Engineer: The target is a nickel transport protein from Enterovibrio: MKKTLTAVLVMLASSSAFAQAPTTELSVTTVRGGAFVQVTQDGEPISGYDVSTSINALGSKSTDENGFVYFSLSPQQTQRIDFFVIDEDGHKIKKTRTIERS

The starting binder is: SDVMSPQLQRDHRLMLQMARVLLPKLRRARAAGRRVDSYTLDMAQFVVRFYNVNLLGRRSVSREARRAFEDLRALVRAVEAAQ

Structure prediction before any mutation:
Amino acid sequence: MKKTLTAVLVMLASSSAFAQAPTTELSVTTVRGGAFVQVTQDGEPISGYDVSTSINALGSKSTDENGFVYFSLSPQQTQRIDFFVIDEDGHKIKKTRTIERS
Amino acid sequence: SDVMSPQLQRDHRLMLQMARVLLPKLRRARAAGRRVDSYTLDMAQFVVRFYNVNLLGRRSVSREARRAFEDLRALVRAVEAAQ
């Protein structure tokens, strides 16, 4: 007697294979002299995530155990600065802020 | 009105979260006689600057939040004086 449950098991496994990647979010707070960035995934802070900016000279910085990274910013001219991460899907998550000259 | 914009509310929550992380960290360093590293101090100074510019005097800031920011500000001043 052959069992007919194999198709149901494959469909359930296929449904599990479509589980969504976590949602990565970037939170940026600015005040004169700097920017504070937090990275969260599904609302939870994530450490070890590289945060980059549109200012190449700053390089990238990894988030700490609380998902935070800090940038000291003293632009000579008021400008818009991008802050971004690359998520597990290769998607760029970006926030832009106006940083006033010091 | 003393109503915070949606962006200010998000920033306020993030800065309060950071103040609550930094307070025990700075307190432990001082109790142990350890120097507070420059990156940690920069972060604490940023949070205090944000508080002074955006939150000081706002009635919508809760008593508990204000205490945390004021404690951090006092602690940063003490660290600056010692280092």

Analyst: All structures and binding effects here are inferred by computation, not measured.

Engineer: What does M43Y+F50L do? On binder helix 2, Met43 touches target Phe36 and Tyr70, and Phe50 touches target Thr29.

Analyst: It is predicted to impair binding severely, so the start remains the working design. No reliable pose emerges. Tyrosine may crowd the target's rings, though either substitution could be responsible.

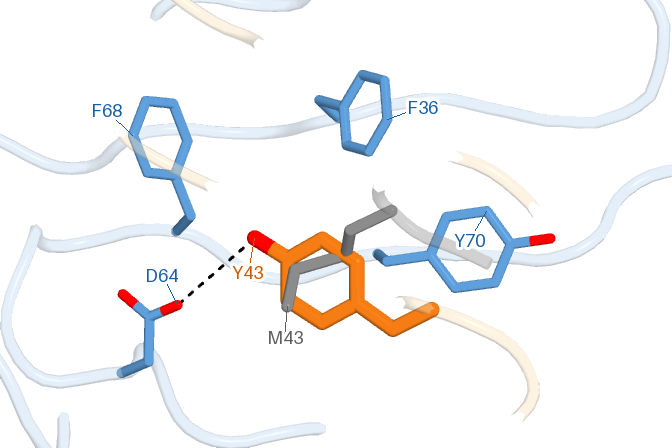
M43Y near target Phe36 and Tyr70, with the old side chain gray, the new one orange and target residues blue. In every panel, a dashed line is a polar contact in that particular model; the text follows the consensus of the predictions, so the two can differ.

Engineer: And D11L+M18Y, on helix 1? Asp11 hydrogen-bonds to target Thr29, while Met18 lies against target Phe36 and Phe68.

Analyst: This is a far poorer predicted binder, with no dependable placement. Leucine cannot make that hydrogen bond, and tyrosine may be too bulky.

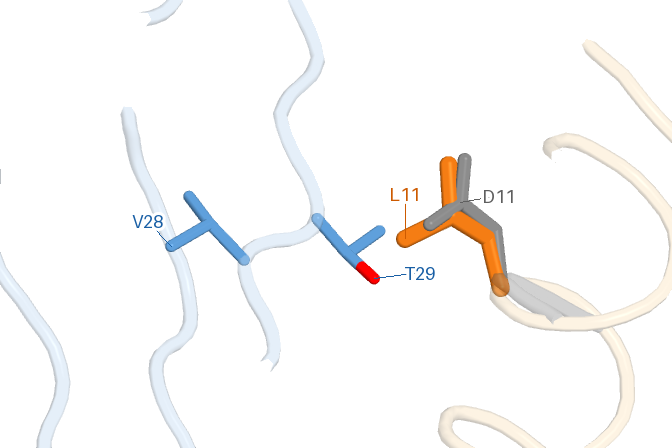
D11L overlaid on the earlier pose, beside target Val28 and Thr29.

Engineer: What about Y39F+D42G? Both helix 2 residues touch target Tyr70, with Tyr39 hydrogen-bonding to its backbone.

Analyst: Expect it to hurt badly. The binder sits differently, with Phe39 against target Ser27, Gln38 and Phe68, and Gly42 grazing the last. Losing the hydroxyl may remove an anchor, and glycine may loosen the helix.

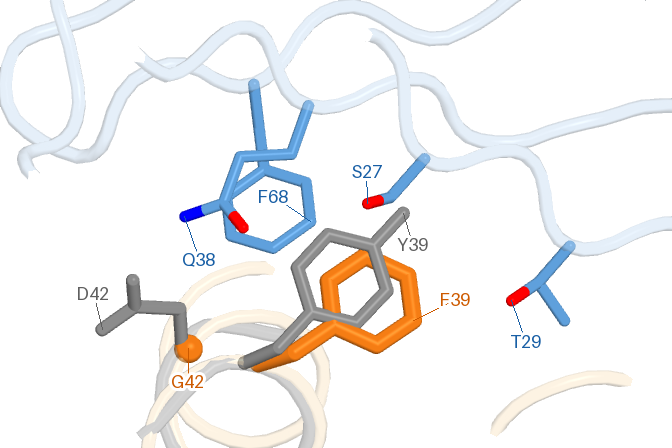
Y39F+D42G near target Ser27, Gln38 and Phe68, with the old binder overlaid on the new pose.

Engineer: D42E+F46Y? Asp42 meets target Tyr70, and Phe46, a turn along, covers target Thr29 to Val31, Gly34 to Phe36, and Tyr70.

Analyst: It is far inferior by the score, and its pose is uncertain. Such a snug site may lack room for an added hydroxyl.

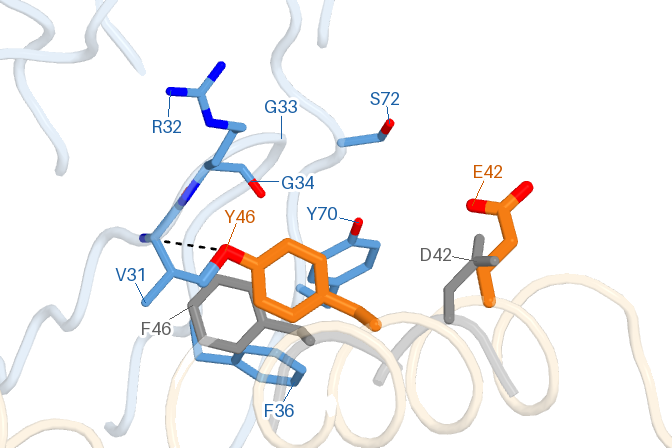
D42E+F46Y near target Val31, Phe36 and Tyr70.

Engineer: How does M18E+F50R fare? Met18 rests on target Phe36 and Phe68, and Phe50 on target Thr29.

Analyst: Predicted binding is greatly impaired. In a different pose, Glu18 has no lasting contact and Arg50 hydrogen-bonds to target Ser27. Charges probably suit this largely nonpolar patch poorly.

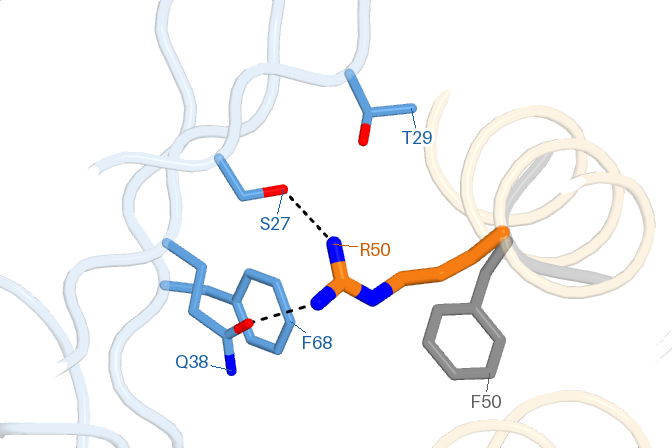
F50R near target Ser27 and Thr29, with the old binder overlaid on the new pose.

Engineer: And D42E+L56R? Asp42 touches target Tyr70, while Leu56, in a binder loop, has no regular target partner.

Analyst: That is a better predicted binder and becomes the working design. Glu42 still meets target Tyr70, and Arg56 stays off the interface. Glutamate may favor the helix and arginine the solvent, but the contacts don't explain the gain.

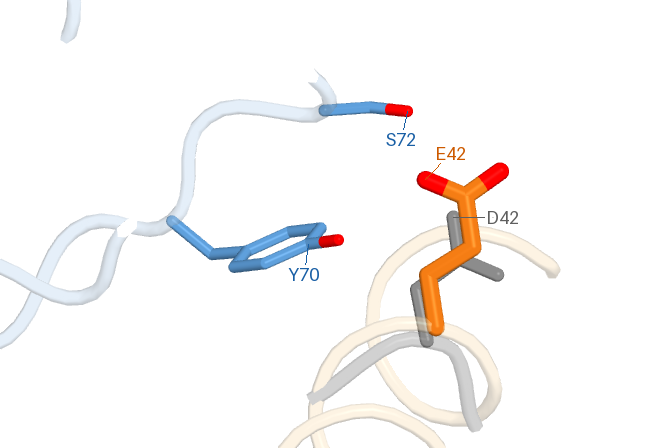
D42E beside target Tyr70 and Ser72.

Engineer: What about Y39W+F46T? Tyr39 bonds to the backbone of target Tyr70, and Phe46 spans the strands carrying target Val31 and Phe36.

Analyst: It is expected to hurt greatly, and no pose is convincing. Threonine probably covers too little surface, while tryptophan lacks tyrosine's hydroxyl.

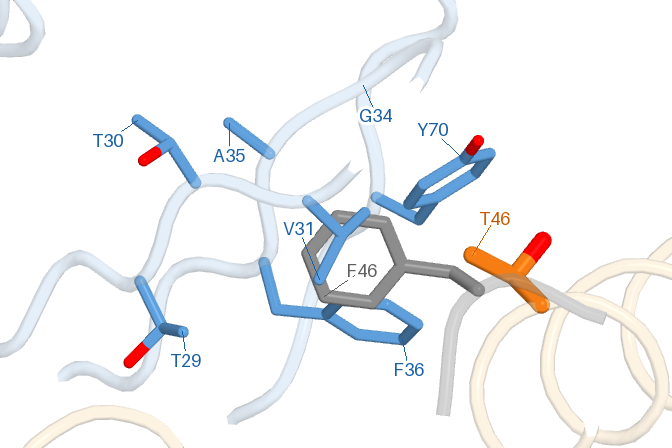
F46T near target Val31, Phe36 and Tyr70.

Engineer: L14Q+R49Y? Leu14 on helix 1 touches target Gln38 and Phe68. Arg49 on helix 2 touches target Val31 and bonds to the backbone of target Arg32.

Analyst: By the score, it is much inferior. Gln14 hydrogen-bonds to target Ser27 and Thr29. Tyr49 retains target Val31 but loses the backbone bond, and binder Val53 loses its contact. The new bonds may not repay the cost of burying an amide.

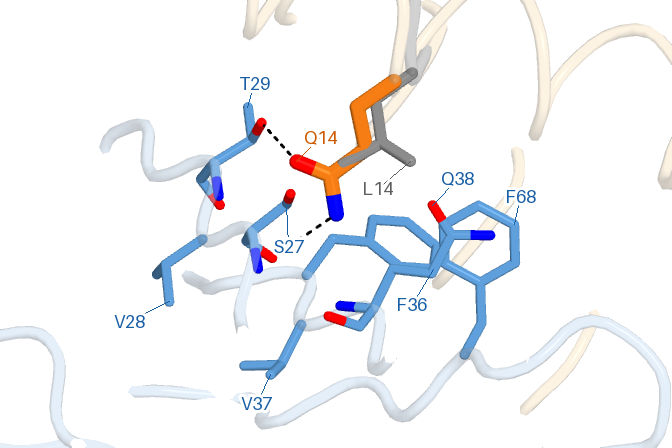
L14Q near target Ser27, Thr29 and Phe68.

Engineer: And R49A+N54Q? Arg49 engages target Val31 and Arg32, while Asn54, on the same helix, just brushes that valine.

Analyst: The result is a much poorer predicted binder. Ala49 scarcely reaches target Val31, and Gln54 has no stable contact. Losing arginine's reach and backbone bond is a plausible cause.

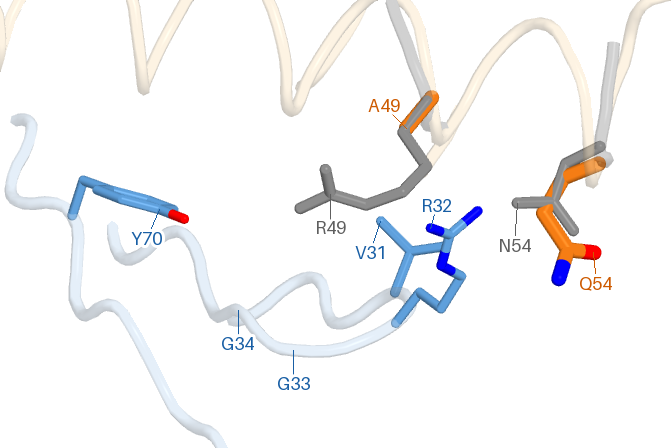
R49A+N54Q near target Val31 and Arg32.

Engineer: How about Y39F+F46S? Both old rings touch target Tyr70, with Phe46 also covering the neighboring strands.

Analyst: This is predicted to impair binding sharply, leaving no trustworthy pose. It probably sacrifices both a backbone hydrogen bond and broad packing.

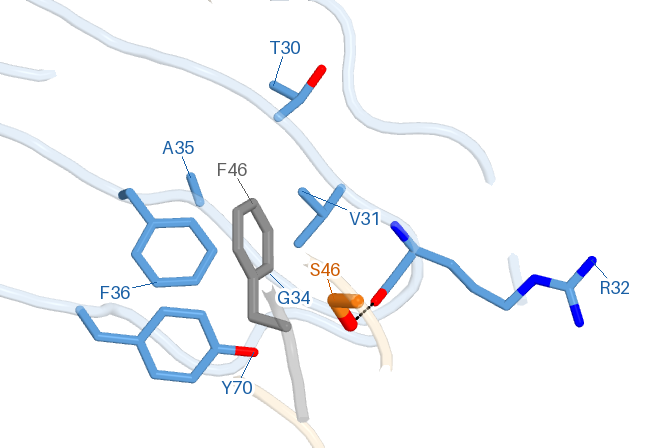
F46S near target Val31, Phe36 and Tyr70.

Engineer: And Q17L+F46Q? Gln17 on helix 1 touches target Phe68, while Phe46 lies across target Val31, Phe36 and their neighbors.

Analyst: The pair is expected to help and joins the working design. Leu17 stays on target Phe68, plausibly a good nonpolar match. Gln46 packs less widely but hydrogen-bonds to the target's Tyr70 and Arg32 backbone. Binder Glu42 gains bonds to target Tyr70 and Ser72, while binder Arg49 and Val53 disengage. This polar network may compensate for the ring.

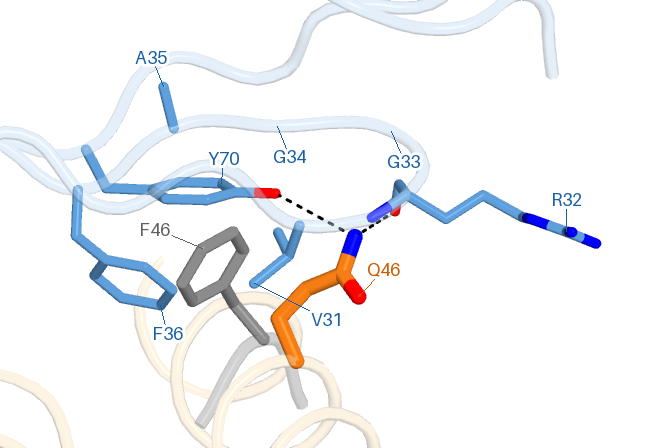
F46Q near target Arg32, Phe36 and Tyr70.

Engineer: L14K+F50L? Leu14 now meets target Ser27, Gln38 and Phe68, and Phe50 meets target Thr29 and Val31.

Analyst: It is a far poorer predicted binder, without a settled pose. Burying lysine's charge may be costly, and leucine may cover less than the ring.

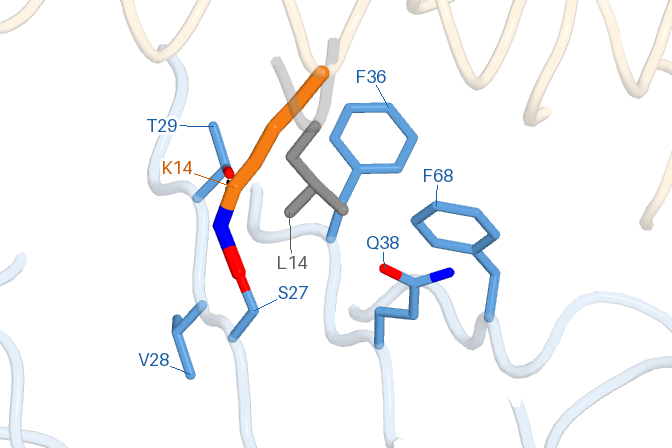
L14K near target Ser27, Gln38 and Phe68.

Engineer: What does M15A+Q46N do? Met15 on helix 1 touches target Thr29 and Phe36, and Gln46 bonds to target Arg32 and Tyr70.

Analyst: It is expected to hurt substantially. Ala15 loses contact, and Asn46 keeps only the bond to target Tyr70. Binder Val21 also replaces Leu17 against target Phe68. Both new side chains may be too short.

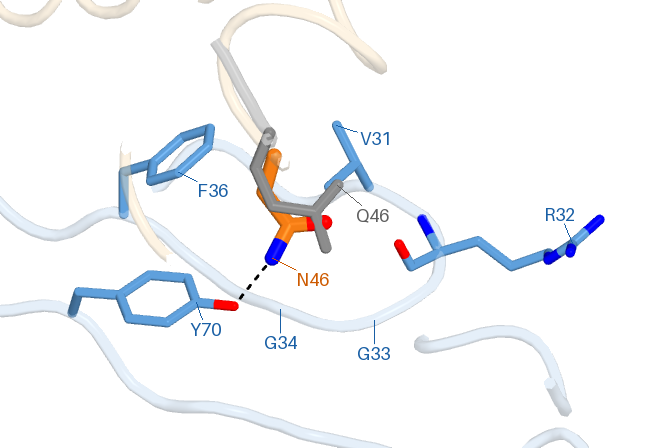
Q46N near target Arg32 and Tyr70.

Engineer: And Q7Y+E42N? Gln7 on helix 1 grazes target Val28 and Arg97, while Glu42 bonds to target Tyr70 and Ser72.

Analyst: That design is far inferior by the score. Tyr7 finds no steady partner, and Asn42 hardly reaches target Tyr70. Glutamate's lost hydrogen bonds are the likelier cause.

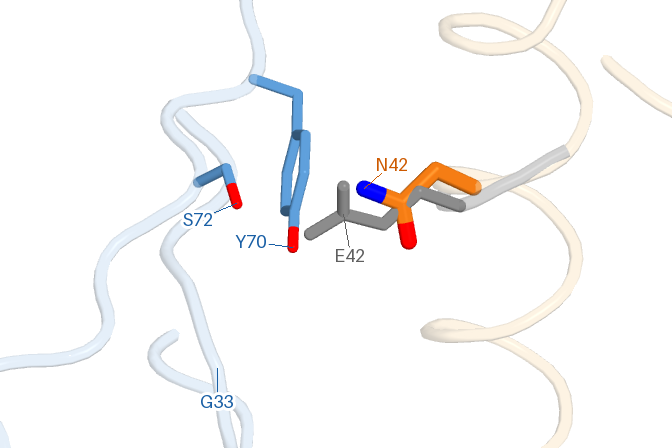
E42N beside target Tyr70 and Ser72.

Engineer: What about Q46F+R77E? Gln46 bonds to target Arg32 and Tyr70, and Arg77 on helix 3 is off the interface.

Analyst: It is a poorer predicted binder. Phe46 regains broad packing, and binder Arg49 and Val53 reconnect, but Glu42 loses its bonds and binder Val47 leaves target Phe36. Glu77 stays out of contact. Either the lost network or the charge reversal could matter.

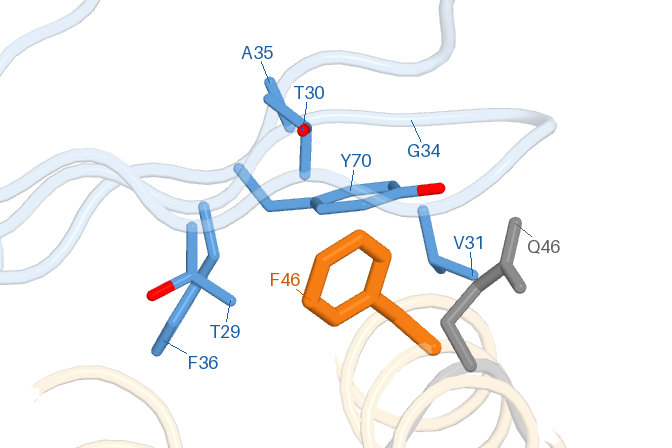
Q46F near target Val31, Phe36 and Tyr70.

Engineer: And M18A+Q46F? Met18 touches target Phe36 and Phe68, and Gln46 has those same bonds.

Analyst: This is predicted to improve binding and becomes the working design. Ala18 still touches both rings, and Phe46 packs broadly. Binder Val21 replaces Leu14 against target Phe68, Arg49 reconnects, and Glu42 loses its bonds. Since the previous design also had Phe46, alanine may be helping, perhaps by letting the helices settle closer, though R77E clouds the comparison.

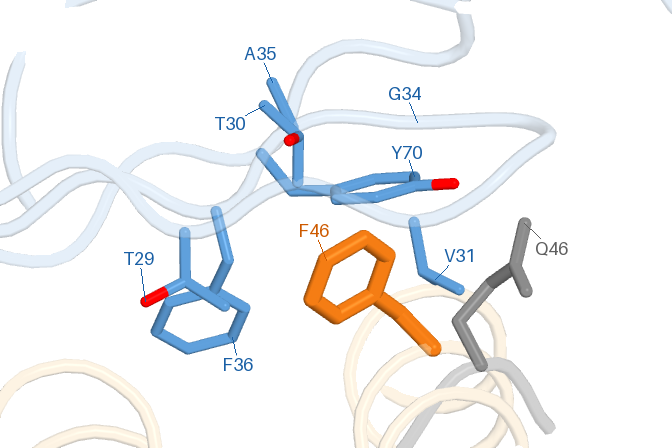
Q46F among target Thr29, Val31, Phe36 and Tyr70.

Engineer: D11Y+L14T? Asp11 bonds to target Thr29, and Leu14 touches target Ser27, Phe36 and Gln38.

Analyst: It is inferior by the score. Tyr11 bonds instead to the target's Arg97 and Val28 backbone, but Thr14 only skims the surface, and binder Val21 and Phe50 lose some packing. Those losses may outweigh the new bonds.

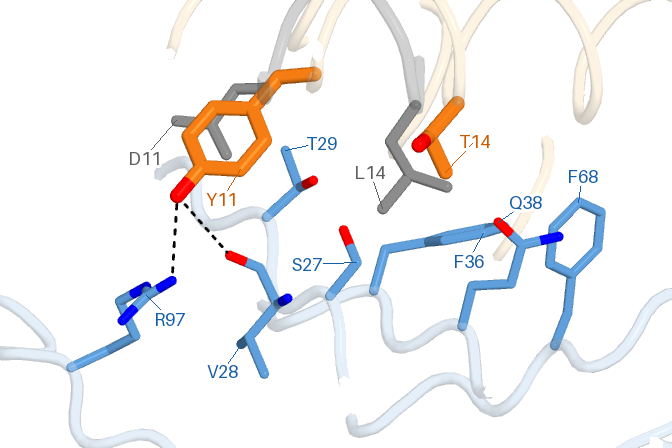
D11Y+L14T near target Val28, Thr29, Gln38 and Arg97.

Engineer: And M43Y+N54A? Met43 rests against target Phe36 and Tyr70, and Asn54 brushes target Val31.

Analyst: Expect it to hurt severely. The pose shifts, Tyr43 merely grazes target Thr29, and Ala54 has no steady contact. Binder Ala18, Arg49 and Phe50 also lose packing. Tyrosine probably fits poorly where flexible methionine sat.

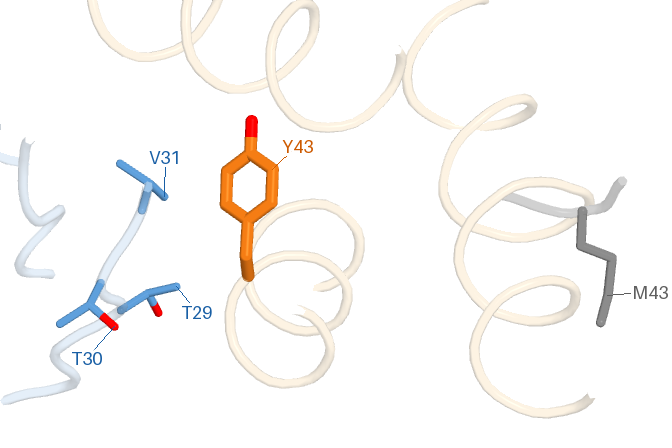
M43Y near target Thr29 and Val31, with the old binder overlaid on the new pose.

Engineer: Which design ranks highest overall?

Analyst: The one carrying Q17L+M18A+D42E+L56R, a far better predicted binder than the start: SDVMSPQLQRDHRLMLLAARVLLPKLRRARAAGRRVDSYTLEMAQFVVRFYNVNLRGRRSVSREARRAFEDLRALVRAVEAAQ

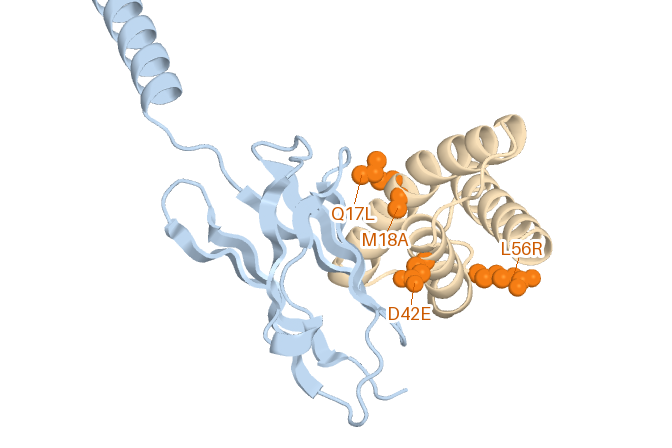
The final complex, with the target pale blue, the binder pale orange and side chains that differ from the start as orange spheres.

Engineer: What does this target want from a binder?

Analyst: The predictions favor two helices covering target Thr29, Val31, Phe36, Phe68 and Tyr70. Substitutions come in pairs, so individual preferences remain inferences.

On binder helix 1, they favor nonpolar Leu14, Met15, Leu17 and Val21 around a small Ala18. On helix 2, they favor flexible Met43, aromatic Phe46 and Phe50, and Glu42 beside target Tyr70. Glutamine can also serve at 46, apparently by trading packing for hydrogen bonds. Binder Asp11, Tyr39 and Arg49 supply polar anchors, the last two to the target's backbone.

The predictions disfavor tyrosine at binder positions 18, 43 or 46, polar replacements at 14, charges at 18 or 50, short polar residues at 46, and trimming the side chains at 15, 39, 42 or 49.